# Minibinder swaps against an Acidithiobacillus DUF4440 protein

The target is a DUF4440 domain-containing protein from Acidithiobacillus.

Target sequence: MPSENALAIYLQELEESLLQSSVRKSERVSQLLAEGFFEFGSSGRTLSKGQIIASSHAESPVNRTATEFKVQLLAPQTALVTYRACRHGEPPVFTVRSSIWQQREGLWQMVFHQGTISTAPARA

Starting binder: QDYSAPYIEALAKGLSDPEIIAVLIKAIAESAEKLSKSKDPKEKKELTLAIDTSAFAIYLTLRRMARQ

Here is the predicted structure of the unmutated complex.
């Protein structure tokens, strides 16, 4: 099994872990986000690492699922992860999302995230 | 240096989830032994990061096992 496939599995698992409320409320969020991390939120706001940590810790638990993961190495230590996500609730919120991960000093950390509201649910 | 290497290599070899956990526990034990003897703050930080990374990979593996 090629090491690129194994790395893709790992990066998808790291991304999926950030969808879990228990992880989002923990110190793990800070460890997975790089210094200098920023996000274009689905609301259209630009959010810093500190703002994302604060909002993640403050939010009520919510069920999130994701599908259609793709992981593409842009460079040996840089990867693009894309997926579709649903924040369940009334009403559910559907998004398409992307993240850039970099290996820095031996750790894979997210350096950028972006979510965009979608009107179409994930395809089968 | 790649702190995720024990996990990525185990995945690349096609090890079963119990085998992956065993590899990660061994990696943690080896790093912990070195950490207990280290007098270098930089080495201690690196060993701590290696242990933490493998510990989170055990969590990821356990979640995969629990999902089905």
């Amino acid at each position: 099994m090629p090491s690129e496939n194994a790395l893709a599995i790992y990066l998808q698992e790291l991304e999926e872990s950030l969808l879990q409320s228990s992880v989002r409320k923990s110190e793990r969020v800070s460890q997975l986000l790089a210094e200098g991390f920023f996000e274009f939120g689905s609301s259209g706001r630009t959010l810093s690492k500190g703002q994302i940590i604060a909002s993640s810790h403050a939010e009520s638990p919510v069920n999130r699922t994701a599908t259609e993961f793709k992981v593409q190495l842009l460079a040996p230590q840089t990867a693009l992860v894309t997926y579709r996500a649903c924040r369940h609730g009334e009403p559910p919120v559907f998004t398409v999302r992307s993240s850039i991960w970099q290996q820095r000093e031996g750790l894979w950390q997210m350096v950028f995230h972006q979510g965009t509201i979608s009107t179409a649910p994930a395809r089968a | 240096q790649d702190y995720s290497a024990p996990y990525i290599e185990a995945l690349a070899k096609g090890l079963s989830d119990p085998e992956i956990i065993a590899v990660l526990i061994k990696a943690i034990a080896e790093s912990a032994e070195k950490l207990s003897k280290s007098k270098d703050p930089k080495e201690k930080k690196e060993l701590t990061l290696a242990i933490d990374t493998s510990a989170f990979a055990i969590y990821l593996t356990l979640r995969r096992m629990a999902r089905q």

All structures and binding effects here are predictions, not measurements, and may be mistaken.

## Trial 1: Ser4→Ala, Tyr7→Arg, Ile8→Gln, Arg63→Gln

Q: The parent, meaning the best design so far, is initially the starting binder. Its Ser4, Tyr7 and Ile8, in helix 1, all touch target Tyr10. Tyr7 also hydrogen-bonds to target Glu13, and Ile8 meets target Ala6 and Leu7. In helix 3, Arg63 hydrogen-bonds to target Gln20. What do these swaps do?

A: Computed binding goes down sharply, and the variant cannot be placed reliably. Losing nonpolar cover around target Tyr10 may contribute, but no swap is isolated.

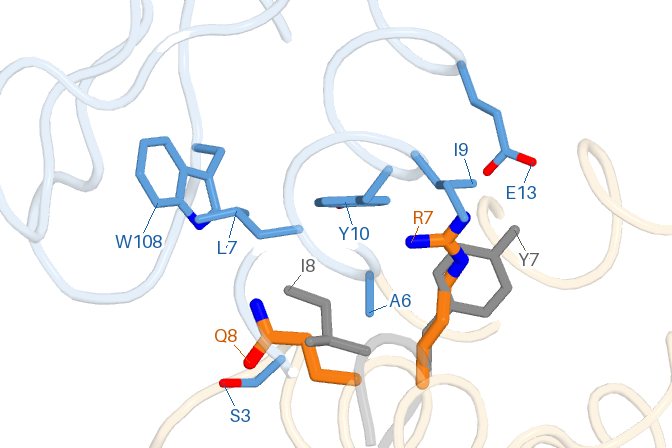
Ile8→Gln and Tyr7→Arg on the parent's pose, with old side chains gray, new ones orange, and target residues including Ala6, Tyr10 and Glu13 blue. Dashes in these pictures mark polar contacts in a single prediction; the text goes by what most predictions agree on, which may be fewer bonds.

## Trial 2: Ile8→Leu

Q: Binder Ile8, in helix 1, rests against target Ala6, Leu7 and Tyr10. How does its isomer leucine fare?

A: It is far inferior by the score, with no dependable bound structure. Leucine is similarly hydrophobic but branches differently; the contacts do not explain so large a drop.

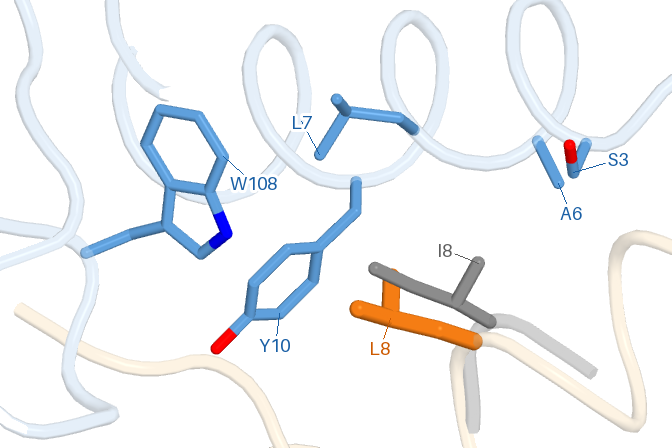
Ile8→Leu on the parent's pose, beside target Ala6, Leu7 and Tyr10.

## Trial 3: Leu60→Lys

Q: Leu60, in binder helix 3, lies against target Tyr10 and Glu13. What happens with lysine here?

A: Computed binding goes far down, and the binder's placement becomes uncertain. Lysine could in principle pair with the glutamate, but partly burying its charge probably costs more than that would return.

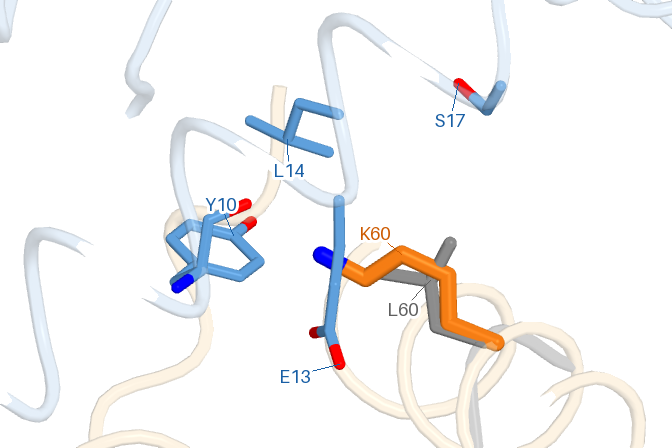
Leu60→Lys on the parent's pose, near target Tyr10, Glu13 and Leu14.

## Trial 4: Arg63→Tyr

Q: Binder Arg63, in helix 3, leans on target Gln20 and hydrogen-bonds to it. What does tyrosine do?

A: The variant is much inferior by the score. Tyr63 makes no lasting target contact, suggesting that a rigid ring cannot replace arginine's flexible reach.

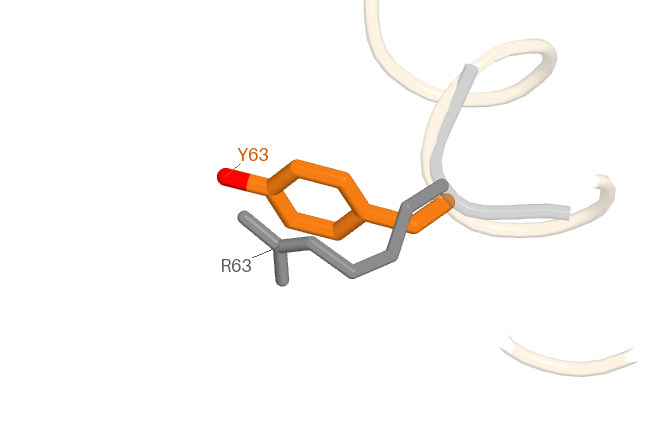
Arg63→Tyr with the parent laid onto the new pose and no target residue near enough to draw.

## Trial 5: Pro6→Ile, Ile8→Leu, Asp40→Ser, Ala57→His

Q: Binder Ile8 touches target Ala6, Leu7 and Tyr10. The binder's Pro6 (helix 1), Asp40 (a loop) and Ala57 (helix 3) have no stable target contacts. How does this combination fare?

A: Computed binding goes up, and this design becomes the parent. Leu8 keeps isoleucine's partners, while His57 lies against target Tyr10 and hydrogen-bonds to it. Ile6 and Ser40 stay off the interface. Elsewhere, binder Asp52 gains a backbone hydrogen bond to target Arg28, Phe56 reaches target Leu32, and Leu11 leaves target Ile9.

The histidine contact may help, and removing proline may steady helix 1, but neither is tested alone. Leu8, costly in trial 2, is tolerated in this company.

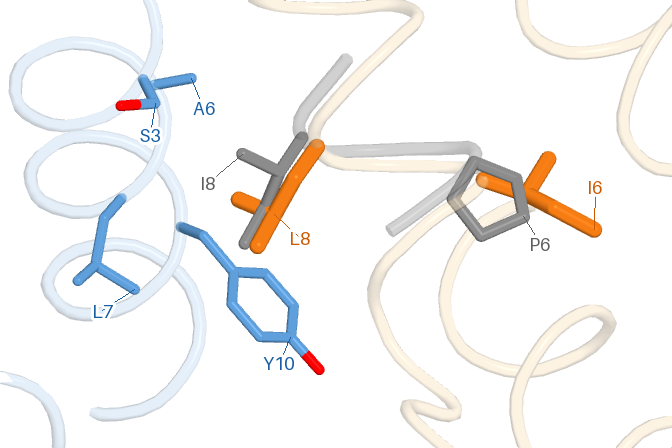
Ile8→Leu and Pro6→Ile, with target Ala6, Leu7 and Tyr10.

## Trial 6: Asp2→Gly, Ala12→Leu, Leu60→Ser, Arg64→Val

Q: Asp2, in the binder's opening loop, hydrogen-bonds to target Gln103, and Ala12 in helix 1 grazes target Ala6. In helix 3, Leu60 touches target Tyr10 and Glu13, and Arg64 forms a salt bridge with that glutamate. What follows from swapping all four?

A: The result is far inferior by the score and has no trustworthy placement. Shortening residues 60 and 64 plausibly strips packing and charge pairing from target Glu13, though the other swaps may also matter.

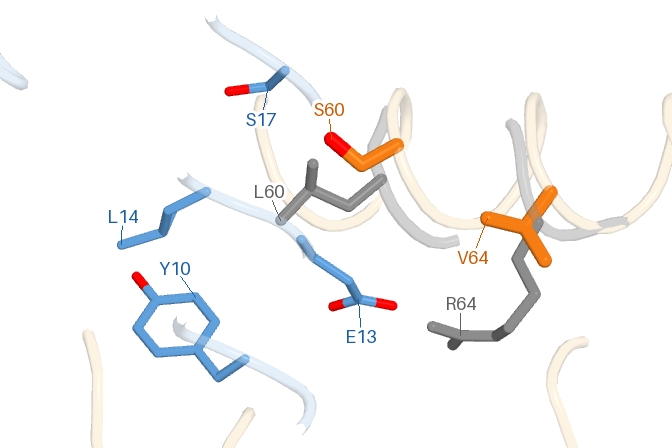
Leu60→Ser and Arg64→Val on the parent's pose, with target Tyr10, Glu13 and Ser17.

## Trial 7: Tyr59→Asn

Q: Tyr59, in binder helix 3, sits against target Val23. How does asparagine compare?

A: Computed binding goes down steeply. Asn59 holds no target contact, and binder Arg67 loses its salt bridge to target Glu16. A short polar amide probably cannot cover the valine as the ring does.

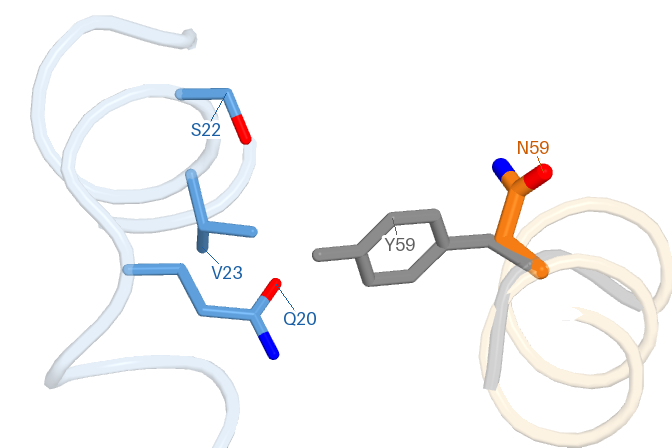
Tyr59→Asn, with target Gln20, Ser22 and Val23.

## Trial 8: Leu11→Gln

Q: Binder Leu11, in helix 1, contacts target Ala6. What is the effect of glutamine?

A: By the score it is greatly inferior, and no reliable complex emerges. Alanine's methyl group offers an amide no hydrogen bond, so this spot likely prefers a nonpolar partner.

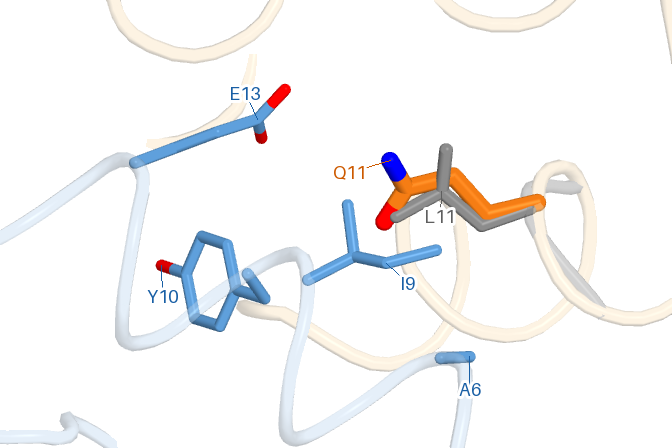
Leu11→Gln on the parent's pose, near target Ala6, Ile9 and Tyr10.

## Trial 9: Leu8→Ile, Asp52→Pro, His57→Asn, Arg67→Lys

Q: Binder Leu8 touches target Ala6, Leu7 and Tyr10. Along helix 3, Asp52 bonds with target Arg28 and Gln31, His57 with target Tyr10, and Arg67 with target Glu16. Where do these swaps lead?

A: Computed binding goes down. Ile8 and Asn57 preserve the old contacts, but Pro52 has none and Lys67 only brushes target Glu16. Binder Asp2 adds packing against target Gln103 and Ser4 a hydrogen bond to target Tyr10, while Leu49 leaves target Leu107. The lost salt bridges at 52 and 67, or a proline straining the helix, could explain the decline.

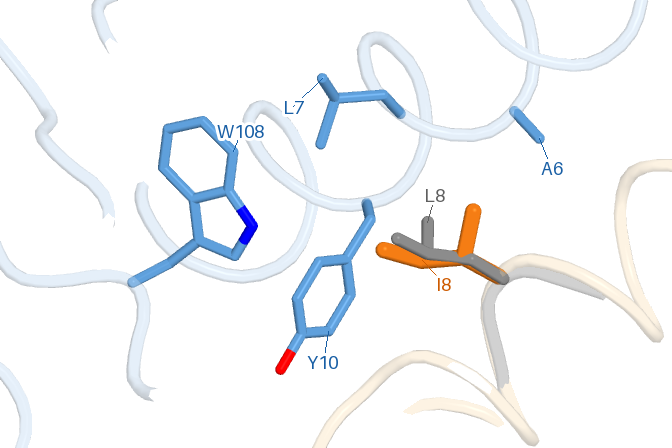
Leu8→Ile, with target Ala6, Leu7, Tyr10 and Trp108.

## Trial 10: Ile6→Pro, Leu8→Ile, Asp52→Gln, His57→Ala

Q: Binder Ile6 is off the interface, Leu8 meets target Ala6, Leu7 and Tyr10, and His57 bonds to that tyrosine. What if all three revert while Asp52, partner of target Arg28 and Gln31, becomes glutamine?

A: The design is far inferior by the score, with its position unresolved. Gln52 lacks the charge for a salt bridge and Ala57 cannot supply histidine's hydrogen bond; either may contribute, as may the restored proline.

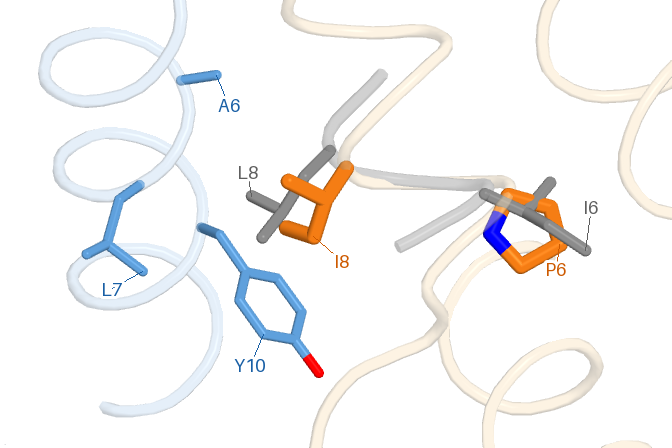
Leu8→Ile and Ile6→Pro on the parent's pose, with target Ala6, Leu7 and Tyr10.

## Trial 11: Arg67→Tyr

Q: Near the end of binder helix 3, Arg67 forms a salt bridge with target Glu16. How does tyrosine fare?

A: Computed binding goes down a long way. Tyr67 finds no steady partner, which suggests that positive charge is useful near this glutamate.

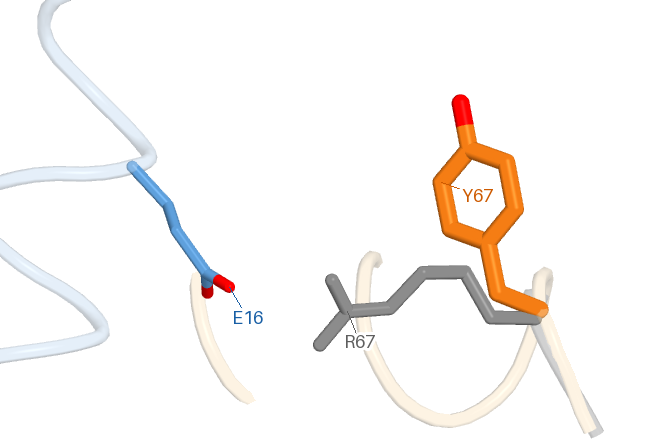
Arg67→Tyr, with target Glu16.

## Trial 12: Asp2→Gly, Tyr3→Phe, Leu11→Ile, Leu49→Met

Q: In the binder's opening loop, Asp2 bonds to target Gln103, and Tyr3 lies on target Gly106 and Leu107, bonding backbone to backbone with the glycine. Binder Leu11 touches target Ala6, and Leu49 in helix 3 touches target Leu107. What do these swaps bring?

A: They leave the design much inferior by the score, without a credible bound arrangement. Glycine may loosen the loop, but the three conservative swaps cannot be ruled out.

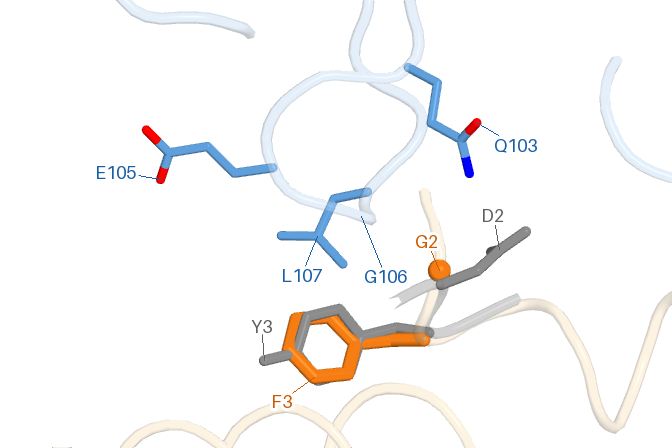
Tyr3→Phe and Asp2→Gly on the parent's pose, with target Gln103, Gly106 and Leu107.

## Trial 13: Tyr3→Thr, Tyr59→Phe, Arg64→Lys, Arg67→His

Q: Binder Tyr3 covers target Gly106 and Leu107, and Tyr59 covers target Val23. Arg64 and Arg67 pair with target Glu13 and Glu16, respectively. How does the variant compare?

A: Computed binding goes down heavily, and the new contacts cannot be assigned. Threonine is smaller than tyrosine, lysine is shorter than arginine, and histidine is mostly neutral, so several contacts may weaken together.

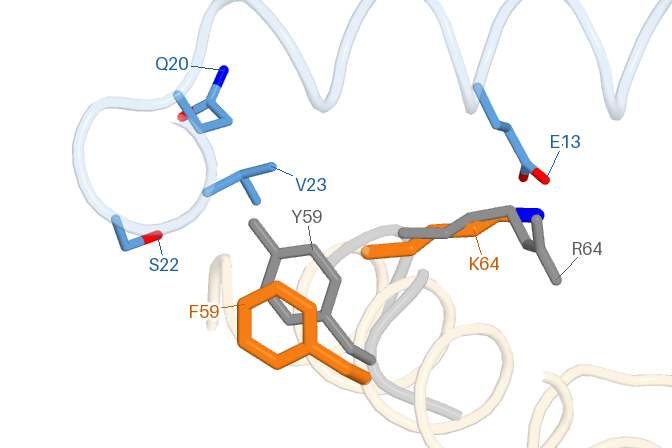
Tyr59→Phe and Arg64→Lys on the parent's pose, with target Glu13, Gln20 and Val23.

## Trial 14: Tyr3→Leu, Thr53→Ile, Arg64→His, Arg67→His

Q: Binder Tyr3 rests on target Gly106 and Leu107, Thr53 in helix 3 skims target Gln31 and Leu107, and the arginines pair with target Glu13 and Glu16. What is the outcome?

A: This design is far inferior by the score. Leu3 keeps the backbone bond and the contact with target Leu107, but not the packing against target Gly106. Ile53 settles against target Leu107 as binder Leu49 leaves it. Neither histidine holds a target contact, making the missing salt bridges a likely, unproven cause.

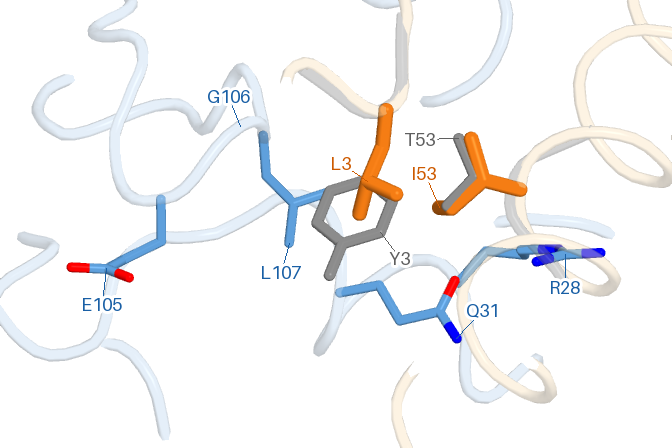
Tyr3→Leu and Thr53→Ile, with target Gln31, Gly106 and Leu107.

## Trial 15: Gln1→Met

Q: Gln1, at the tip of the binder's opening loop, only grazes target Glu105 and Gly106. What does methionine do?

A: The variant is superior by the score and becomes the parent. Met1 touches the same residues just as lightly, and binder Asp52 loses its backbone hydrogen bond to target Arg28. These contacts do not explain the gain.

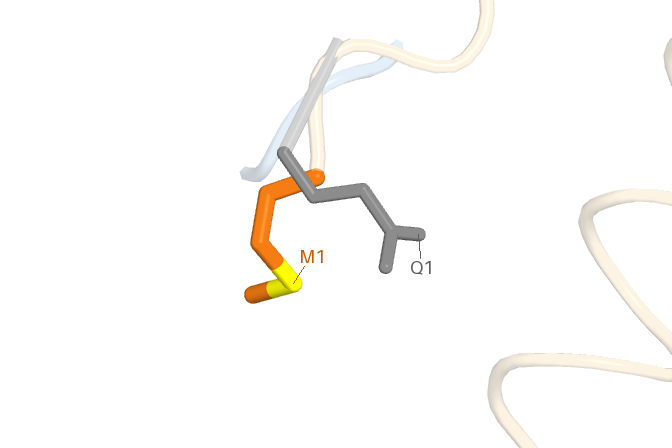
Gln1→Met, with no target residue close enough to draw.

## Trial 16: Asp2→Pro

Q: The binder's loop residue Asp2 hydrogen-bonds to target Gln103. What happens with proline?

A: Computed binding goes down. Pro2 merely brushes target Gln103 and Gly106. Binder Leu11 loses target Ala6, while Tyr59 gains a hydrogen bond to target Ser22. Proline's side chain cannot hydrogen-bond, which probably accounts for part of the cost.

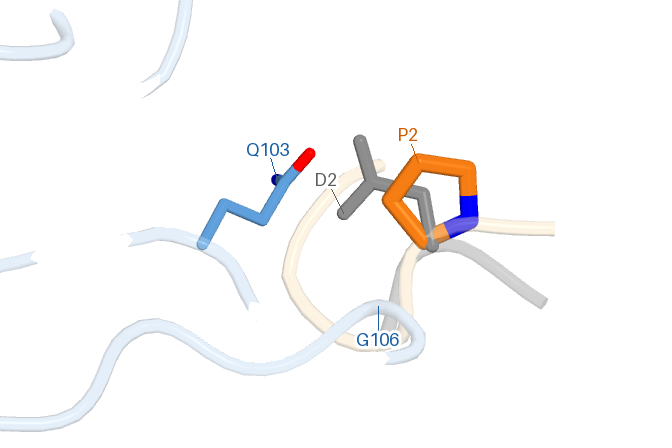
Asp2→Pro, with target Gln103 and Gly106.

## Trial 17: Leu8→Val

Q: In this parent, Leu8 of helix 1 contacts target Pro2, Ala6, Leu7 and Tyr10. How does the smaller valine fare?

A: Computed binding is about unchanged, and the parent stays. Val8 keeps only target Ala6 and Tyr10; binder Leu11 loses target Ala6, and Leu60 loses target Glu13. The remaining packing apparently suffices in this background.

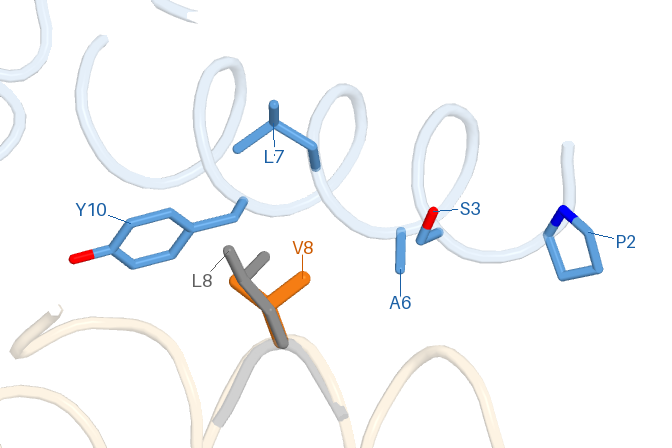
Leu8→Val, with target Pro2, Ala6, Leu7 and Tyr10.

## Trial 18: Met1→Asn, Leu8→Phe, Leu49→Tyr, His57→Val

Q: Binder Met1 skims target Glu105 and Gly106, and Leu8 nestles among target Pro2, Ala6, Leu7 and Tyr10. Leu49 touches target Leu107, and His57 bonds to target Tyr10. What comes of these swaps?

A: The score puts the variant far below the parent, and its docking is uncertain. Rings at 8 and 49 may crowd the interface, and valine cannot keep histidine's hydrogen bond, but the effects cannot be separated.

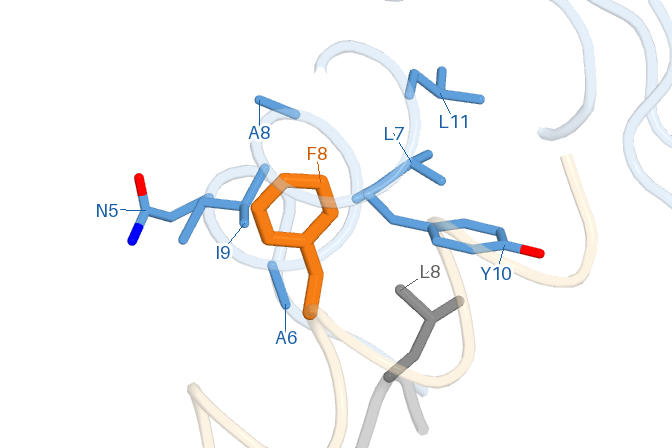
Leu8→Phe on the parent's pose, with target residues including Ala6, Leu7 and Tyr10.

## Trial 19: Leu8→Ile

Q: Binder Leu8 touches target Pro2, Ala6, Leu7 and Tyr10. What does restoring the original isoleucine do on its own?

A: The two designs are roughly level by the score, so Leu8 stays. Ile8 touches target Ala6 and Tyr10. Binder Leu11 and Leu60 lose the same contacts as with valine, and Tyr59 gains a hydrogen bond to target Ser22. Set beside trial 2, this suggests that the choice between these isomers depends on the surrounding sequence.

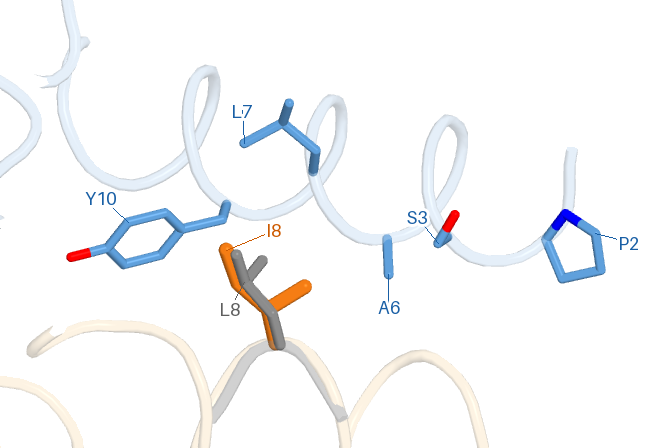
Leu8→Ile, with target Pro2, Ala6, Leu7 and Tyr10.

## The best design

The design from trial 15 is best overall, far superior to the start by the score and with a confidently predicted interface. It carries Gln1→Met, Pro6→Ile, Ile8→Leu, Asp40→Ser and Ala57→His.

Final binder: MDYSAIYLEALAKGLSDPEIIAVLIKAIAESAEKLSKSKSPKEKKELTLAIDTSAFHIYLTLRRMARQ

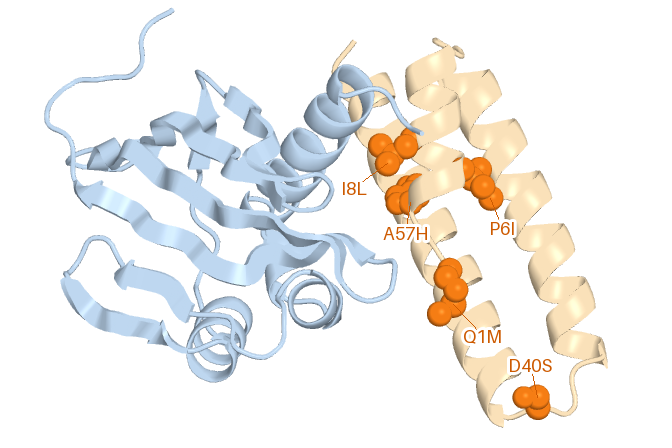
The final complex, with the target pale blue, the binder pale orange, and side chains that differ from the start as orange spheres.

## What this target wants

The predictions favor a binder that surrounds target Tyr10, here with Ser4, Tyr7, Leu8 and a hydrogen-bonding His57, although histidine's benefit is never isolated. Binder position 8 suits an aliphatic side chain, with leucine, isoleucine and valine comparable in the final background. Nearby, leucine is favored over glutamine at 11 and over lysine at 60. Further packing comes from binder Tyr59 on target Val23 and from Phe56, never swapped, on target Leu14, Arg28 and Leu32.

Around that packing, the predictions favor complementary charges and hydrogen bonds: binder Asp52 for target Arg28, Arg64 for target Glu13, and Asp2 for target Gln103. The evidence for 52 and 64 comes only from combined swaps. Arginine is also favored at 63 and 67, near target Gln20 and Glu16, even though the final model shows only packing for Arg63 and no steady salt bridge for Arg67. At the target's Gly106–Leu107 loop, binder Tyr3 and Leu49 supply nonpolar cover, and Met1 is preferred to glutamine for reasons the contacts leave open.

The predictions argue against polar replacements at binder positions 11, 59 and 60, tyrosine at 63 or 67, proline at 2, and combinations that give up the salt bridges.